# Side-chain replacements in an antibody Fv against an HMA domain-containing protein

The target was an HMA domain-containing protein from Microvirgula. The site covered a short helix, the loop and strand following it, and nearby patches from later in the chain.

Target sequence: MPDRELSKCRDIVVLAEPDAAAALLGRLPGVSAQAFPDQQRVTVRYDVDQHQYQQLRALLLQCGFPLEDSHYARMRDALIDYSESVQLHNLGVPATALKSREAYMHVYEQHMHGDHDATPEELRREL

Starting Fv: VH: QVQLQESGAEVMKPGASVKISCKATGYKFKNYIMEWMKQRPGGGLEYIGEIFPKLGLIYYNEKFKGKATFTADTSSNTAYMQLSSLTSEDSAVYYCARYDYNNYYWGQGTTLTVSS VL: DIELTQSPATLSVTPGDSVSLSCRASQSVRSYLHWYQQKSHEPPRLLIKYASTLVSGIPSRFSGSGSGTDFTLSINSVETEDFGMYFCGQSAGRPITFGGGTKLEIK

All structures and binding outcomes here came from computed models of the complex, and none was measured. Residues are numbered sequentially along each chain, not by an antibody scheme. Each mutant was built from and compared with the best design so far, which I call the template.

## The light chain and heavy CDR-H1

Light R94Y, set against the starting Fv, was predicted to bind better and became the template. In CDR-L3, arginine had rested on target Pro29 and hydrogen-bonded to target Tyr108. Tyrosine kept the bond to Tyr108, added one to target Arg27 and leaned on target Val107. The heavy chain also picked up some packing while losing a backbone hydrogen bond. A neutral ring probably suited the neighborhood of Arg27 better than a second positive charge.

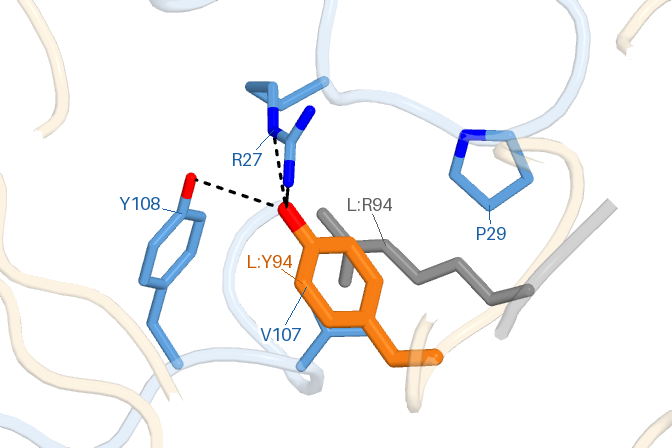
Light R94Y, with the old side chain in gray, the new one in orange, and target Arg27, Pro29, Val107 and Tyr108 in blue. These views use one predicted model apiece and draw its polar contacts as dashes; the text counts only contacts that most of the models share.

Light Y94E was worth a look because it severely impaired predicted binding. The mutant could not be placed reliably on the target, so its contacts were unknown. Glutamate might seem a natural partner for target Arg27, but apparently its charge could not replace the tyrosine's packing and hydrogen bonds.

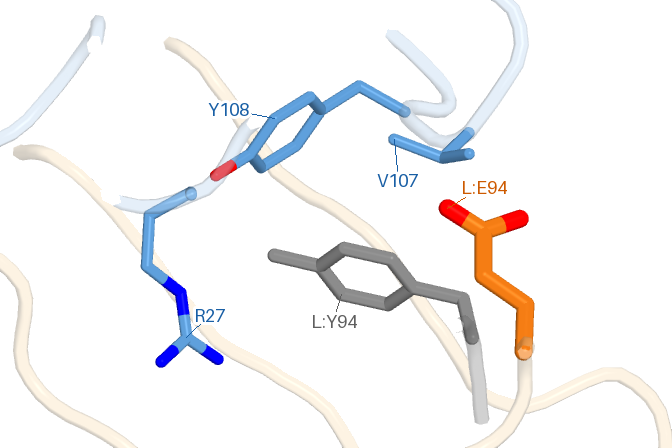
Light Y94E laid onto the template's pose, beside target Arg27, Val107 and Tyr108.

Once heavy N31D was introduced, the Fv became a much weaker predicted binder. This CDR-H1 asparagine had hydrogen-bonded to target Glu17 and Asp19 and lain against Asp19 and Ala20. No trustworthy pose emerged for the mutant. A likely cause was that aspartate removed a hydrogen-bond donor and put negative charge beside two acids.

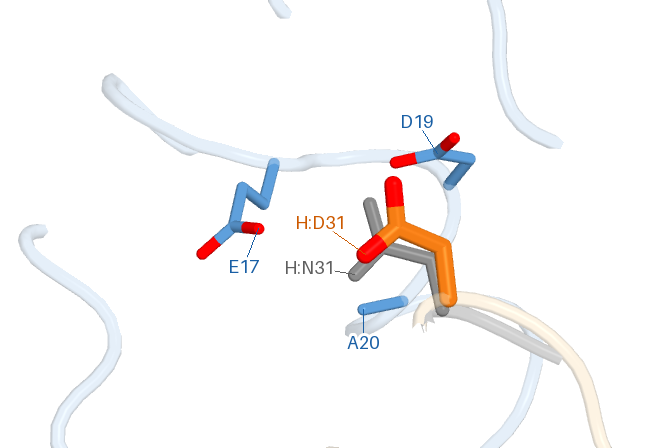
Heavy N31D laid onto the template's pose, near target Glu17, Asp19 and Ala20.

Light Y32N came out far worse than the template in the predictions. The CDR-L1 tyrosine had covered target Gly30 and Val31 and hydrogen-bonded to the Gly30 backbone. The mutant's placement was uncertain, but asparagine was plausibly too short to do both jobs.

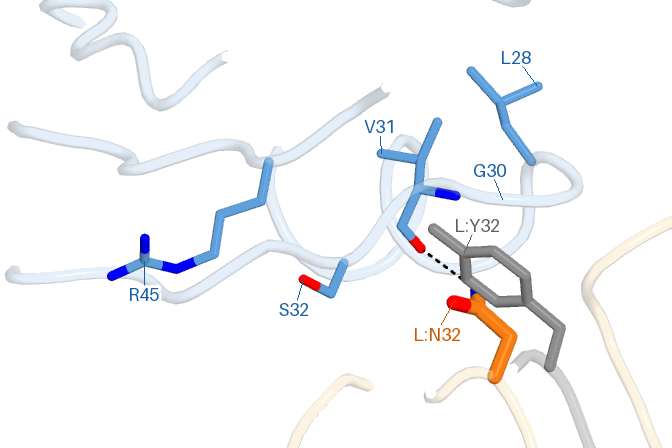
Light Y32N with target Leu28, Gly30, Val31, Ser32 and Arg45.

## Around target Arg27

Heavy E50W deserved attention because it greatly improved predicted binding, and it joined light R94Y in the template. The CDR-H2 glutamate had formed a salt bridge with target Arg27 and both packed against and hydrogen-bonded to target Tyr108. Tryptophan, surprisingly, held no consistent contact with the target.

The Fv settled differently, with heavy Lys28 gaining a salt bridge to target Glu17 and heavy Tyr32 a hydrogen bond to the target Ala20 backbone. Meanwhile, heavy Asn31 let go of target Asp19 and Ala20. The benefit therefore looked indirect, perhaps arising from the bulky ring reshaping the binding surface.

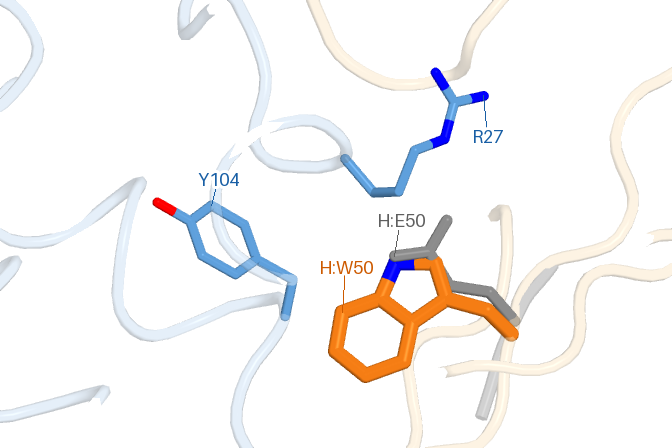
Heavy E50W, with the earlier binder laid onto the new pose beside target Arg27 and Tyr104.

With heavy W50I in place, the Fv was expected to bind more weakly. Isoleucine only grazed target Tyr104. Elsewhere, heavy Glu35 lost its packing on target Arg27, and hydrogen bonds disappeared between heavy Tyr32 and target Ala20 and between light Ala92 and target Gly30. This suggested that tryptophan's size or shape mattered beyond simple hydrophobicity.

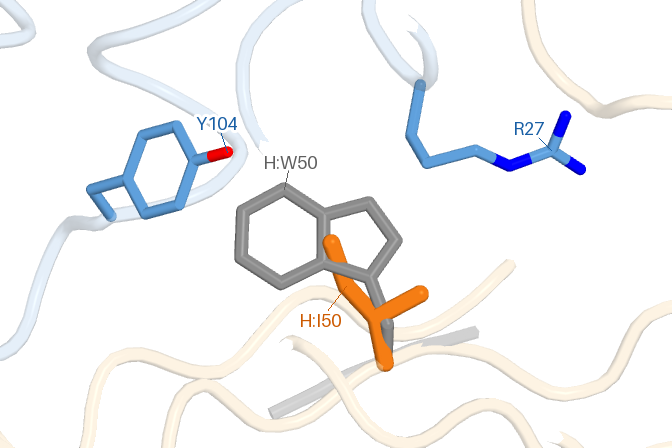
Heavy W50I near target Arg27 and Tyr104.

Heavy Y99H, compared with the template, was predicted to be worse. The CDR-H3 tyrosine had lain along the target helix at Ala23, Gly26 and Arg27. In a shifted pose, histidine kept Ala23 and Arg27 and added a hydrogen bond to the Ala23 backbone, but no longer covered Gly26. Light Ile96 also came to rest on target Arg27. These gains apparently did not repay the loss of the broader ring.

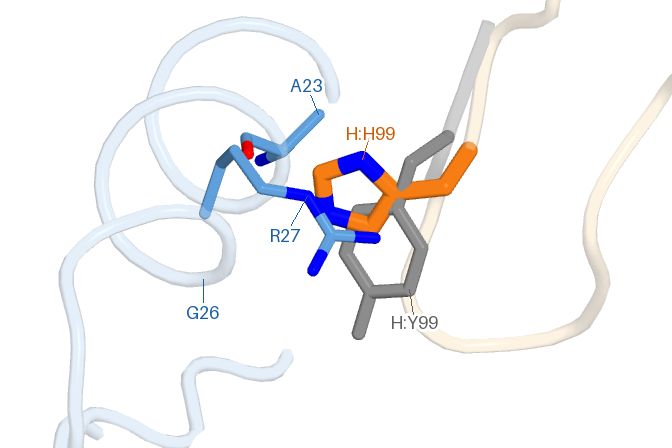
Heavy Y99H against target Ala23, Gly26 and Arg27.

Light I96L was notable for leaving predicted binding about where it was. Although the pose moved, both isomers merely brushed target Arg27, so this CDR-L3 position seemed tolerant of a change in branching. The template kept isoleucine.

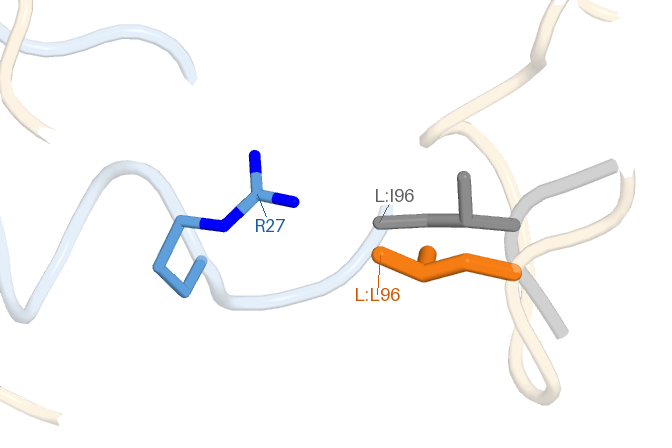
Light I96L beside target Arg27.

Once heavy E35D went in, the Fv became a far weaker binder in the model. The CDR-H1 glutamate had both packed against target Arg27 and formed a salt bridge with it, whereas aspartate kept only the bridge. The pose shifted, breaking the bond from heavy Tyr32 to target Ala20, though heavy Asn31 and Tyr101 gained contacts. Being one methylene shorter, aspartate may have reached the arginine only at the expense of the surrounding fit.

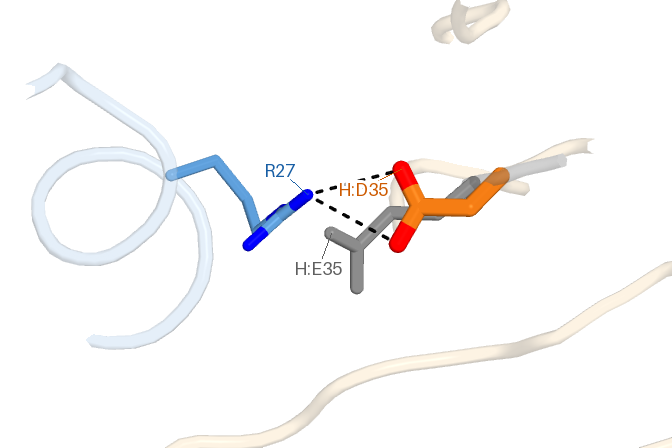
Heavy E35D beside target Arg27.

## Heavy CDR-H2 and light CDR-L3

Heavy I58T was computed to be roughly equivalent to the template and was not kept. Isoleucine had only skimmed target His106 and Tyr108, and threonine made no lasting contact, so there was probably little to lose at this CDR-H2 position.

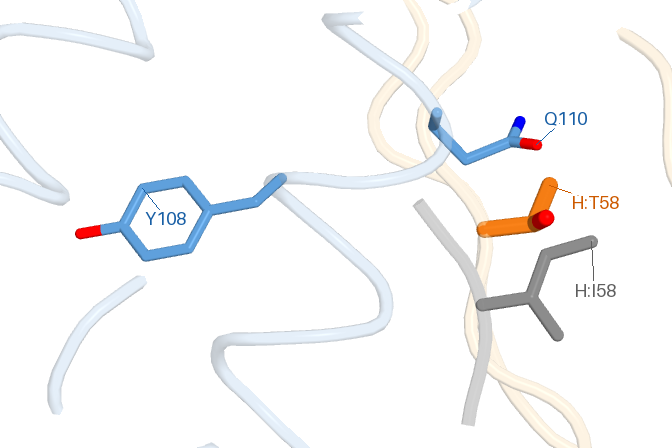
Heavy I58T with target Tyr108 and Gln110.

Light Y94E merited a second look, now alongside heavy Trp50, because it again impaired predicted binding, though less drastically. Here tyrosine had hydrogen-bonded to the target Arg27 backbone and rested on target Pro29 and Tyr104. Glutamate retained only Pro29. Heavy Tyr99 also lost packing on the target helix, while heavy Tyr101 gained some. Taken with the original arginine, this pointed to a preference for a neutral aromatic over either charge.

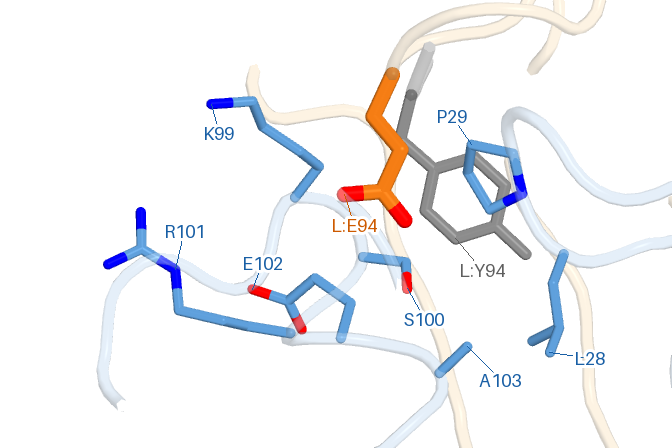
Light Y94E with target Leu28, Pro29 and the stretch from Lys99 to Ala103.

## Heavy CDR-H3 and the surrounding loops

After heavy D100W was introduced, the Fv was predicted to bind much more weakly. The CDR-H3 aspartate had scarcely reached target Ala23, and tryptophan scarcely reached target Asp19. The pose changed, however, costing heavy Tyr32 its bond to target Ala20 and heavy Tyr101 its packing on target Gln34. Direct contacts explained little, and the aspartate may instead have supported the loop's shape.

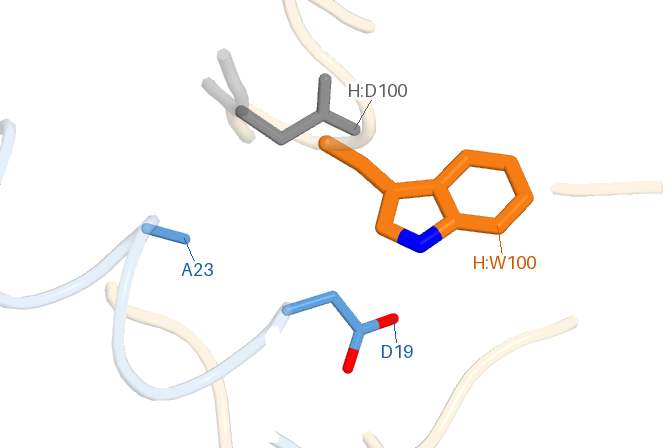
Heavy D100W near target Asp19 and Ala23.

Heavy K28Y came out about level with the template in predicted binding and was not adopted. In CDR-H1, tyrosine preserved lysine's packing on target Glu17 but gave up the salt bridge. Heavy Asn31 gained a hydrogen bond to that glutamate and packing on target Phe65, which may have compensated.

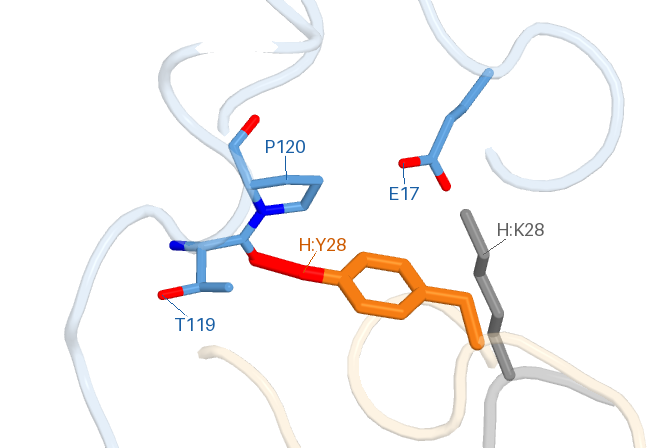
Heavy K28Y with target Glu17, Thr119 and Pro120.

Light G93S was of interest because it hardly moved predicted binding. Glycine and serine each made only glancing contact with target Pro29. CDR-L3 seemed to have room for a small side chain without profiting from it, and glycine stayed.

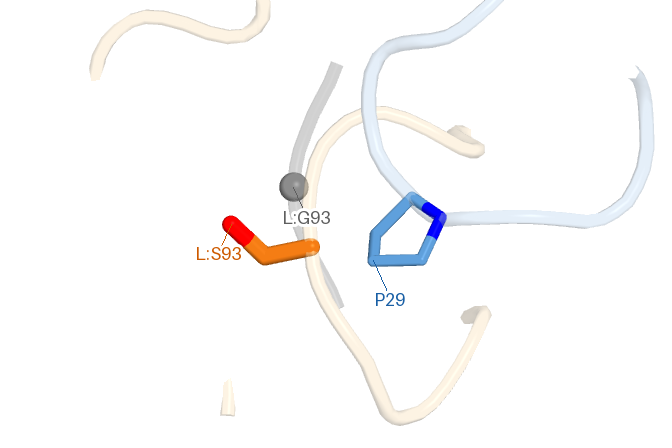
Light G93S beside target Pro29.

Once heavy Y104W was made, the Fv became a weaker predicted binder. This CDR-H3 tyrosine had hydrogen-bonded to target Arg27, while tryptophan only packed against it. As the pose shifted, heavy Tyr101 gained packing, but heavy Tyr32 and light Ala92 lost bonds to the target backbone. Tyrosine's hydroxyl can accept a hydrogen bond from arginine, and the indole's lack of such a group may explain the difference.

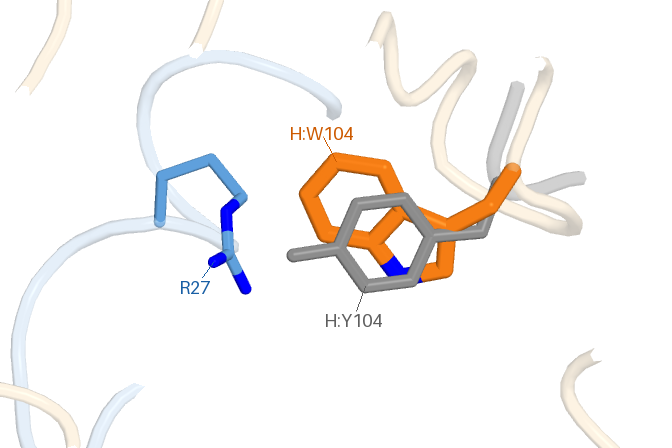
Heavy Y104W beside target Arg27.

Heavy P53G, weighed against the template, gave about the same predicted binding and was not carried forward. Neither residue engaged the target steadily from this CDR-H2 position, and a new hydrogen bond from heavy Tyr101 to target Gln34 brought no evident benefit.

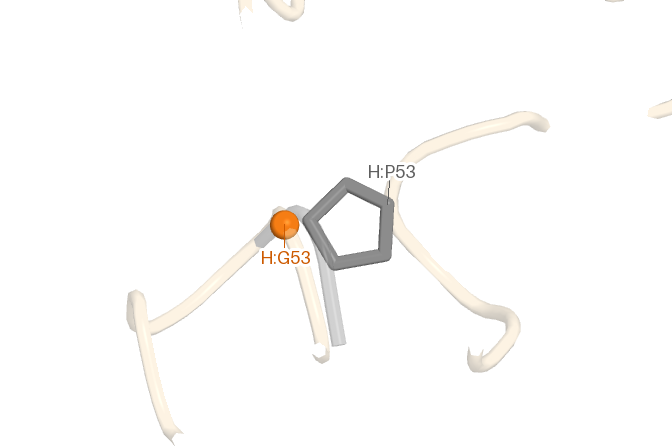
Heavy P53G, with no target residue close enough to be drawn.

## The interface as a whole

The best design overall carried light R94Y and heavy E50W. It was predicted to bind far better than the starting Fv, and its interface was modeled with confidence.

Final Fv: VH: QVQLQESGAEVMKPGASVKISCKATGYKFKNYIMEWMKQRPGGGLEYIGWIFPKLGLIYYNEKFKGKATFTADTSSNTAYMQLSSLTSEDSAVYYCARYDYNNYYWGQGTTLTVSS VL: DIELTQSPATLSVTPGDSVSLSCRASQSVRSYLHWYQQKSHEPPRLLIKYASTLVSGIPSRFSGSGSGTDFTLSINSVETEDFGMYFCGQSAGYPITFGGGTKLEIK

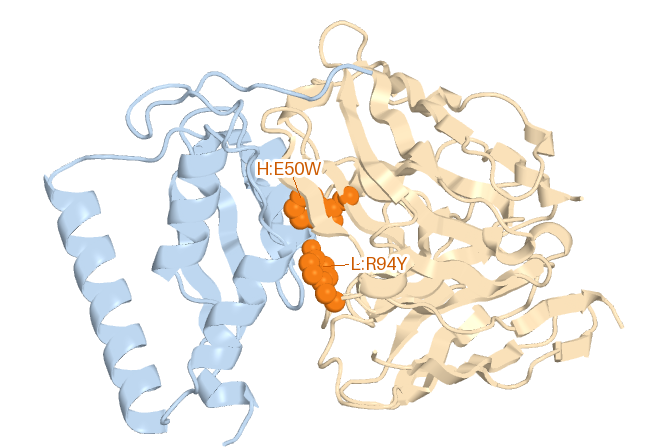
The final complex, with the target in pale blue, the binder in pale orange, and the side chains from light R94Y and heavy E50W as orange spheres.

The predictions favored surrounding target Arg27 with a full-length acid at heavy Glu35, a broad ring at heavy Tyr99 and a hydrogen-bonding hydroxyl at heavy Tyr104. Along target Arg27 to Ser32, they favored light Tyr94 and Tyr32, each combining packing with a hydrogen bond to the target backbone. Heavy Trp50 and Asp100 were preferred despite little direct contact, probably because they supported the pose.

Heavy positions 28, 53 and 58 and light positions 93 and 96 each tolerated the one replacement tried. The models argued against acids at light 94 or heavy 31, smaller side chains at light 32 or heavy 35, 50 and 99, and tryptophan at heavy 100 or 104.